The starting design was a 117-residue nanobody (VHH), modelled with its framework face and CDR loops lying along a helical stretch of its target, a short chain dehydrogenase-like proteobacteria domain-containing protein from Sphingomonas. All structures and outcomes described here were computed, not measured, so effects on binding are at best informed guesses.

Target sequence: MVRLTLESDGDIVSLIRRAEAESIVVVVQASANALWTALARAAIPPLAIERAPDCRVNAVFAEEGAREDDVDAAAVFLDHARSTTGQIIDVRPPGLG

Starting nanobody sequence: QVQLVESGGGLVQSGDSLRLSCTASGRTSSLLSMGWYRQAPGKRRELVADIFSSGSLVYADSVKGRFTISRDNTKDTVYLQMNSLKPEDTAVYYCNALSGSDKQVYWGKGTQVTVSS

Co-folded model of the target and the binder:
């Protein structure tokens, strides 16, 4: 498994295409750039199709203030769910009850 | 929303066994996984065991062969059977669940396990 971190304004397509693994989980950091975030999200399913069947591609989108433990748990799930590709988990900050 | 309630923690001696349980309530029909993490003083919270909705299991290397995770699907309950406990297993054990309906991670409040030598 390879866990990749994508910072705001990063190139998600190049990041995923260059990785060599059987499972890729991309952690997309919070960004004030809503258009970039929407484009990064939209790229996940097509990139997963491109890399199938030999490589699974999934992503965690971390909202501002998301806990590192929660991001880690989501990434662990996506890596270990062997039938899962092209999936996105959004991790929000705690304290909303 | 999903609420998780752990039970079964306690103080035991090295070599003893404990069984933890965690019951989920609320919107539980679409849970993708349930599992156990632990946090020792001054350390980060770490995975212990996880069970996916598919039935697949994951264990941390440090507990493999000693701990067993299982699930009672009729009660939305997972169990962690902890055998051959060591002082190094001392931690707060947290149940977690990943909800498929809102794609959020939920945590229980934790249960203390203390293993004395």
């Amino acid at each position: 498994m390879v866990r990749l971190t994508l910072e705001s304004d990063g190139d998600i397509v190049s990041l995923i295409r260059r990785a060599e693994a059987e499972s890729i989980v991309v952690v997309v950091q919070a960004s004030a750039n809503a258009l970039w975030t929407a484009l990064a999200r939209a790229a996940i399913p097509p990139l997963a199709i491109e890399r199938a069947p030999d490589c699974r591609v999934n992503a965690v989108f971390a909202e501002e203030g998301a806990r590192e433990d929660d991001v880690d748990a989501a990434a662990v799930f996506l890596d270990h769910a062997r039938s899962t590709t092209g999936q996105i988990i959004d991790v929000r900050p705690p304290g909303l009850g | 929303q999903v609420q998780l309630v752990e039970s079964g923690g306690g103080l035991v001696q090295s070599g003893d066994s404990l069984r933890l349980s965690c019951t989920a309530s609320g919107r539980t029909s679409s849970l993708l996984s349930m599992g156990w993490y632990r946090q020792a003083p001054g350390k980060r919270r770490e995975l212990v065991a996880d069970i996916f909705s598919s039935g697949s299991l994951v264990y941390a290397d440090s507990v493999k062969g000693r701990f067993t995770i299982s699930r009672d699907n009729t009660k939305d309950t997972v169990y962690l059977q902890m055998n051959s406990l060591k002082p190094e297993d001392t931690a707060v054990y947290y149940c977690n669940a990943l909800s498929g309906s809102d794609k959020q991670v939920y945590w229980g409040k934790g249960t203390q396990v203390t293993v004395s030598s």

Residues are numbered sequentially along each chain, not by an antibody scheme. At the acidic end of the target helix, the nanobody's framework Arg45 formed a salt bridge with Asp69, while also lying near the target's like-charged Arg67. Framework Trp107 rested against Asp69 and hydrogen-bonded to Asp70. Further along, the target's Ala73 met the nanobody's Tyr37 and Val105, and its Phe77 was surrounded by Leu32 and Ser33 of CDR1, Phe52 of CDR2 and Leu98 of CDR3. Phe52 also reached the target's Ala81 and His80, the latter shared with Val58 of CDR2. Away from the helix, Gln104 of CDR3 lay against the target's Arg92 and hydrogen-bonded to the backbone of Asp90 and Arg92. Each round introduced a mutation into the best design so far and was judged against that design.

The first round made M34I, which came out about level with the starting design in the prediction. Neither methionine nor isoleucine at this CDR1 position kept a steady contact with the target, and the side chain here usually points into a nanobody's core. The binder's Trp107 picked up a contact with the target's Ala73, but this brought no clear advantage, and the mutation was not kept.

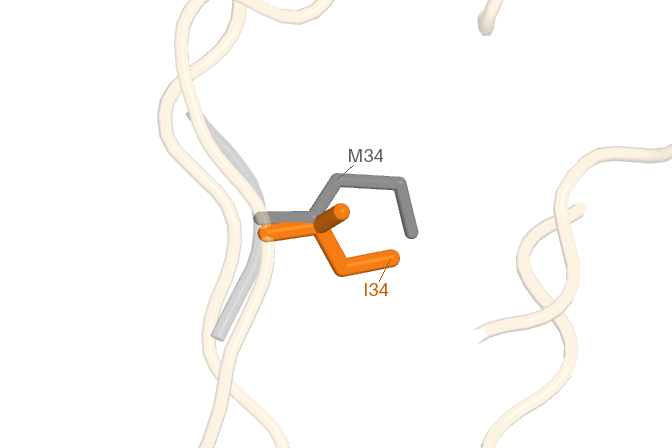
M34I, with the old side chain in gray and the new one in orange; target residues are blue in the close-ups, though none is near enough to appear here. The close-ups each come from a single predicted structure, whose polar contacts are dashed; the text counts only contacts that most of the models share.

S33D, at the neighbouring position, came out far behind in the prediction. Ser33 had sat against the target's Phe77, and with aspartate the nanobody could no longer be placed with confidence. A carboxylate is costly to strip of water, and an aromatic ring offers it little in return, which may explain the loss.

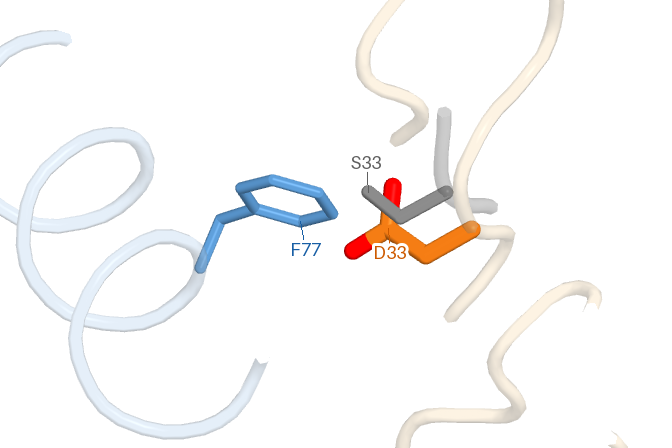
S33D beside the target's Phe77.

With the opposite charge, S33R, the design also fell far behind in the prediction. The serine's contact with Phe77 again gave way to an uncertain binding arrangement. Arginine can stack on aromatic rings, but this largely nonpolar part of the interface seemed to suit a positive charge no better than a negative one. Ser33 stayed.

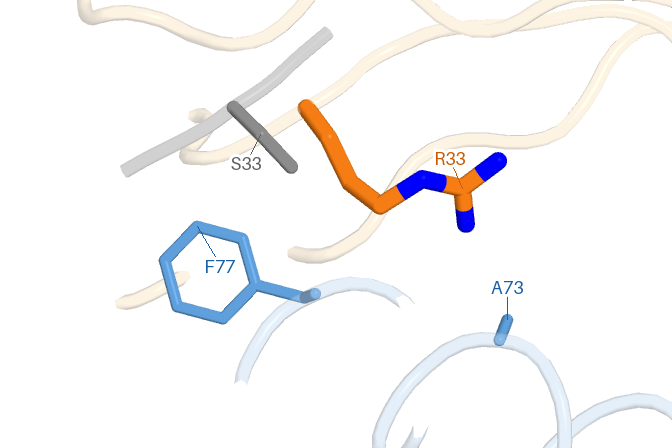
S33R with the target's Ala73 and Phe77.

The next round tried V58Q in CDR2, and the prediction put it behind the starting design. Valine had leaned on the target's His80, whereas the glutamine variant yielded no reliable model of the complex. The longer, more flexible side chain may have fitted poorly beside the histidine, although there were no dependable contacts to confirm this.

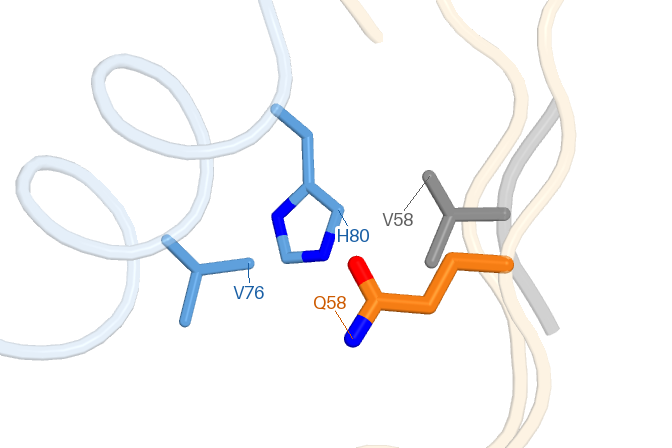
V58Q near the target's Val76 and His80.

Q104L, in CDR3, came out far behind in the prediction. Gln104 had lain along the target's Arg92 and hydrogen-bonded to the backbone there and at Asp90, and with leucine the position of the nanobody became uncertain. A leucine side chain cannot form hydrogen bonds, so it was probably a poor partner for this polar stretch of the target.

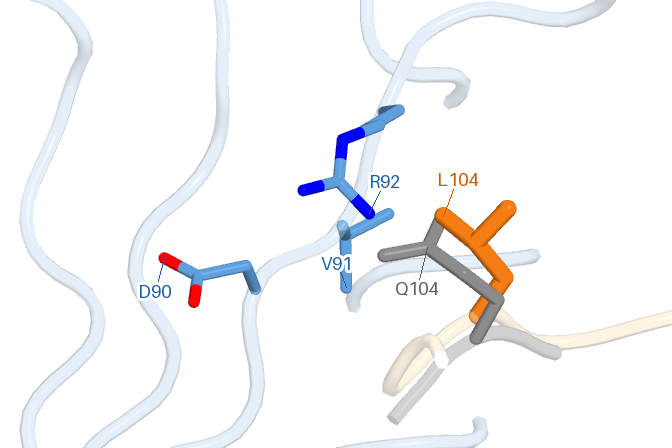
Q104L alongside the target's Asp90, Val91 and Arg92.

S33F finished roughly even with the starting design in the prediction. The phenylalanine touched the target's Phe77, as the serine had. Since a large ring was tolerated where aspartate and arginine were not, charge was a likelier cause of those losses than size. The extra bulk earned nothing, however, and serine was retained.

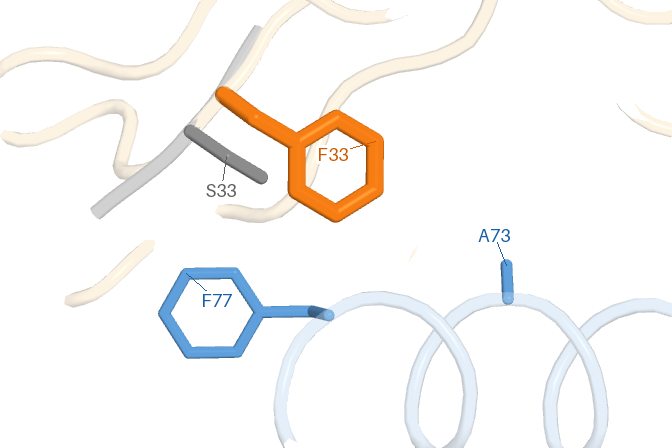
S33F with the target's Ala73 and Phe77.

Shortening a CDR2 side chain through V58A left the design behind in the prediction. In place of valine's contact with the target's His80, there was again no trustworthy placement of the nanobody. Alanine may have been too short to reach the histidine, which, taken with the glutamine result, suggested that this position was sensitive to side-chain length.

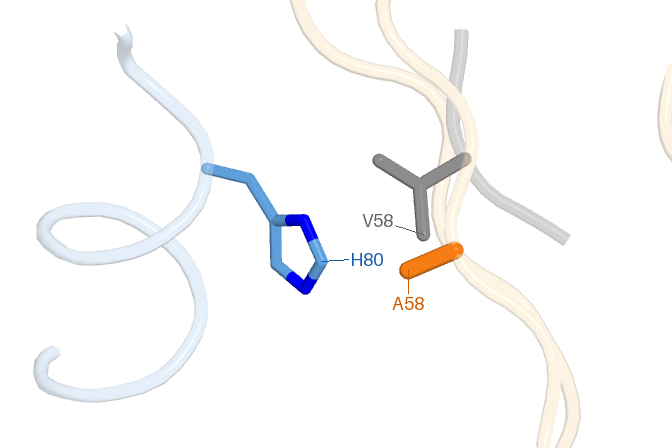
V58A beside the target's His80.

S54D, also in CDR2, came out ahead in the prediction and became the best design so far. Neither the serine nor the aspartate made steady contact with the target, so the contacts did not explain the gain. An effect on the shape of the loop or on longer-range electrostatics was possible, but neither was demonstrated.

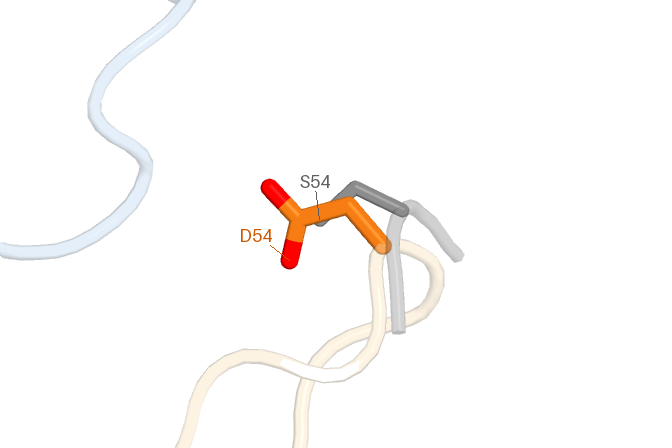
S54D, with no target residue close enough to be drawn.

On this new background, V105A fell behind in the prediction. Val105 of CDR3 had by then been touching the target's Asp70 as well as Ala73, and alanine kept only Asp70. The binder's Tyr37 also lost Ala73, and Gln104 lost its hydrogen bond to the backbone of Asp90, while Lys103 gained a contact with the target's Ile89. Valine's branched side chain appeared to fill the space over Ala73 and help seat its neighbours, and it was kept.

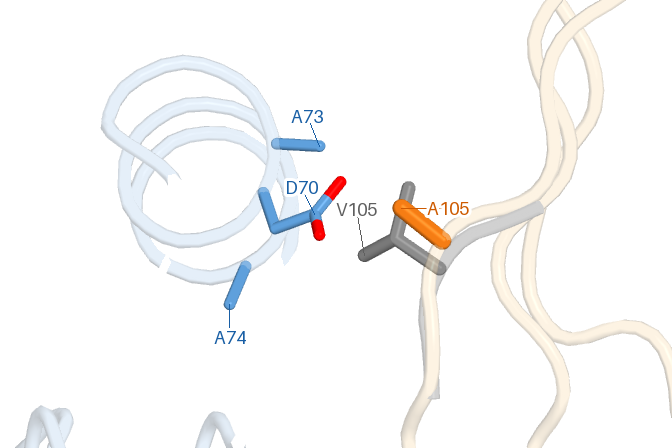
V105A facing the target's Asp70, Ala73 and Ala74.

M34I was then repeated in the presence of Asp54, and this time it came out ahead in the prediction and was carried forward. As before, neither side chain held a contact with the target, leaving the gain without a direct explanation. Isoleucine might have supported CDR1 differently from within. The contrast with the first round could have reflected either the changed background or variability in the prediction.

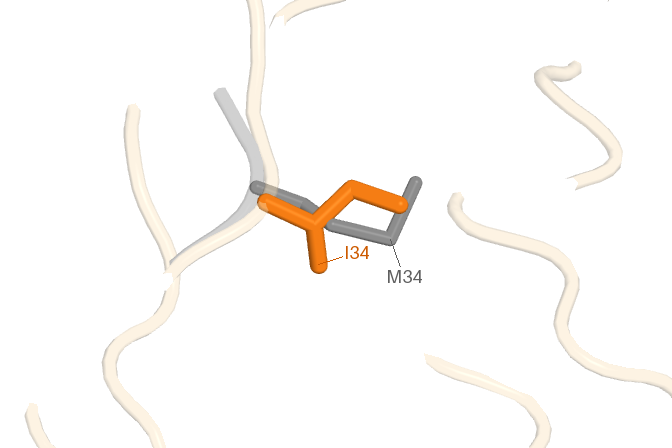
M34I, again without a target residue near enough to show.

The following round introduced F52L, which moved ahead in the prediction and joined the mutations already kept. In the preceding design, Phe52 of CDR2 had touched the target's His80 and Ala81 but no longer Phe77. Leucine met Phe77 and His80 instead. A smaller, more flexible hydrophobic side chain may have settled between these target rings more easily than another rigid ring could.

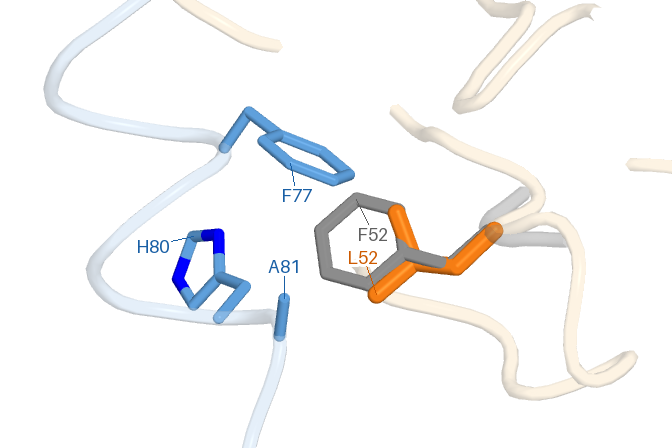
F52L among the target's Phe77, His80 and Ala81.

L32P, in CDR1, came out behind in the prediction and was discarded. Proline preserved leucine's contact with the target's Phe77, but the interface shifted elsewhere. The binder's Leu52 gained Ala81, and its Lys103 gained a contact with Asp90 and a backbone-to-backbone hydrogen bond with Arg92. Meanwhile, Arg45 no longer rested against the target's Asp69, Val105 left Ala73, and Gln104 lost its bond to the Asp90 backbone. Proline's constrained backbone may have altered the seating of the whole nanobody, at a cost that the new contacts did not cover.

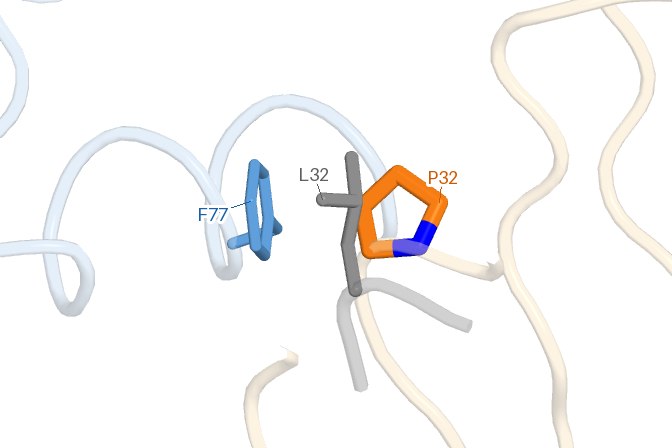
L32P against the target's Phe77.

The prediction placed Q104R behind the best design so far. Glutamine had hydrogen-bonded to the backbone of the target's Asp90 and lain against Arg92. Arginine did neither, and it brought its own positive charge close to that of Arg92. The lost contacts and the repulsion could both have contributed, and a contact gained between the binder's Leu52 and the target's Ala81 did not compensate.

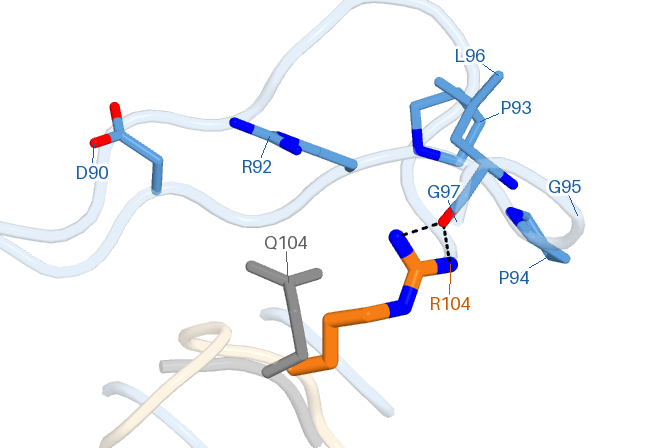
Q104R near the target's Asp90 and the stretch from Arg92 to Gly97.

V58N came out ahead in the prediction and became the best design so far. Asparagine kept valine's contact with the target's His80 and added a hydrogen bond to it. The binder's Asp50 now also hydrogen-bonded to His80, and Leu52 extended to Ala81. Close to valine in size but polar, asparagine seemed to offer both the right reach and a partner for the histidine. This fitted the losses with the shorter alanine and the longer glutamine, although those had been tested on the starting design.

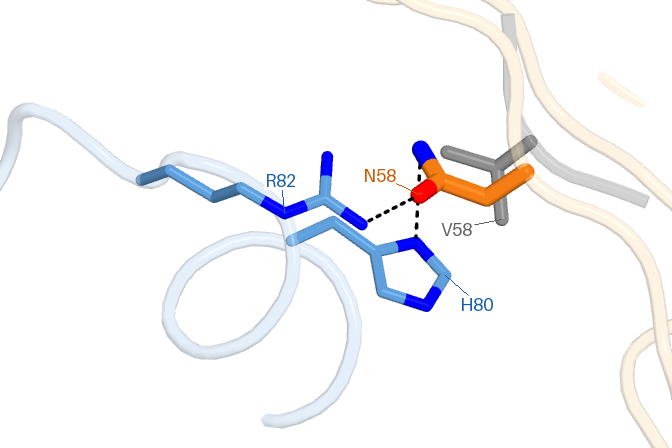
V58N with the target's His80 and Arg82.

Tried again with Asn58 in place, Q104R came out about level in the prediction and was not adopted. Arginine once more sat near the like charge of the target's Arg92. In this background, however, Gln104 only lay against Arg92 and had no hydrogen bond to Asp90 to give up. The earlier penalty may therefore have owed more to losing that bond than to repulsion.

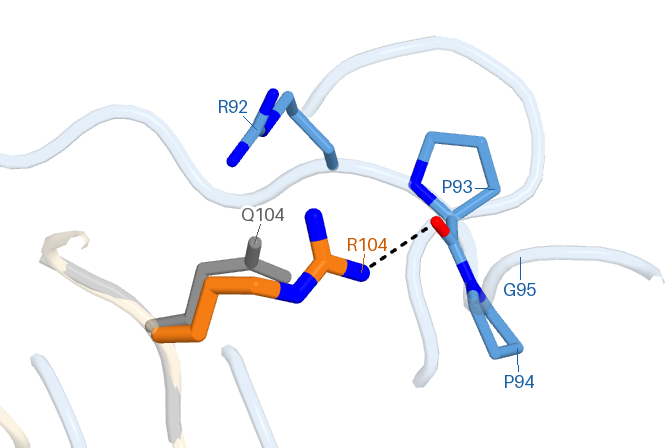
Q104R beside the target's Arg92, Pro93, Pro94 and Gly95.

L98Y, in CDR3, made no clear difference in the prediction. Tyrosine maintained leucine's contact with the target's Phe77 and also reached Ile89. As at position 33, there was room for an aromatic ring but no evident reward for it, so Leu98 remained.

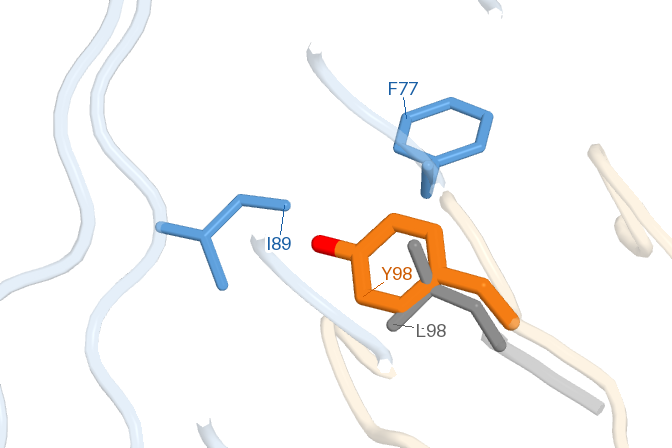
L98Y with the target's Phe77 and Ile89.

With V105H, the design came out behind in the prediction, and valine was retained. Valine had covered the target's Asp70 and Ala73. Histidine kept Ala73, lost Asp70, and both touched Ala74 and hydrogen-bonded to its backbone. The new bond apparently did not make up for the altered fit. Since alanine had also done worse, the site seemed to prefer a compact, branched side chain spanning Asp70 and Ala73.

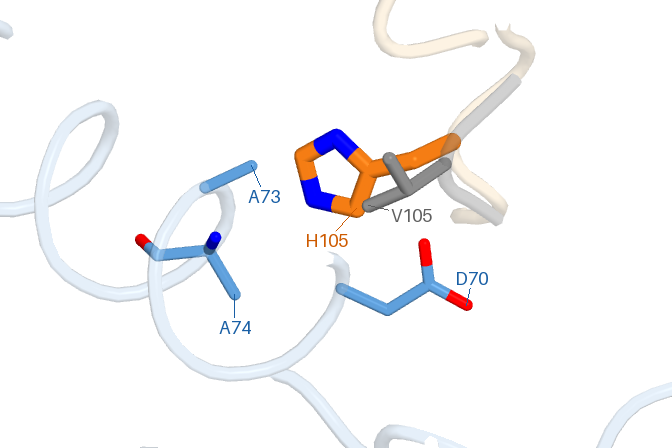
V105H facing the target's Asp70, Ala73 and Ala74.

The best design overall carried M34I+F52L+S54D+V58N. It came out far ahead of the starting design in the prediction, and its interface was modelled with confidence.

Final nanobody sequence: QVQLVESGGGLVQSGDSLRLSCTASGRTSSLLSIGWYRQAPGKRRELVADILSDGSLNYADSVKGRFTISRDNTKDTVYLQMNSLKPEDTAVYYCNALSGSDKQVYWGKGTQVTVSS

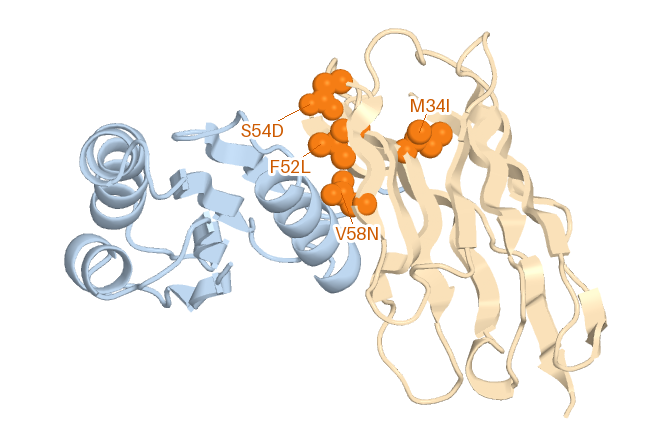
The whole final complex, with the target in pale blue, the nanobody in pale orange and the side chains that differ from the start as orange spheres.

Taken together, the predictions favored a binder that followed the target helix from Glu68 to His80 and matched its changing chemistry. At the acidic end, the final model paired the binder's Arg44 and Arg45 with Glu68 and Asp69 in salt bridges, and Trp107 hydrogen-bonded to Asp70. In the middle, the binder's Tyr37, Val105 and Trp107 covered Ala73, and Leu47 met Val76. These framework residues were never varied, so their importance was inferred from the model alone. Around the target's Phe77, the predictions favored uncharged side chains at binder positions 32, 33, 52 and 98, with leucine preferred to phenylalanine at 52 and no benefit from aromatic rings at 33 or 98. The target's His80 was best served by a short polar partner, Asn58, supported by Asp50. Valine remained the preferred residue at binder position 105, and nothing tested improved on glutamine at 104, beside the target's Arg92. Ile34 and Asp54 were favored for reasons the contacts did not reveal. The predictions argued against either charge at binder position 33, proline at 32, alanine or glutamine at 58, alanine or histidine at 105, and leucine at 104, where arginine was at best neutral.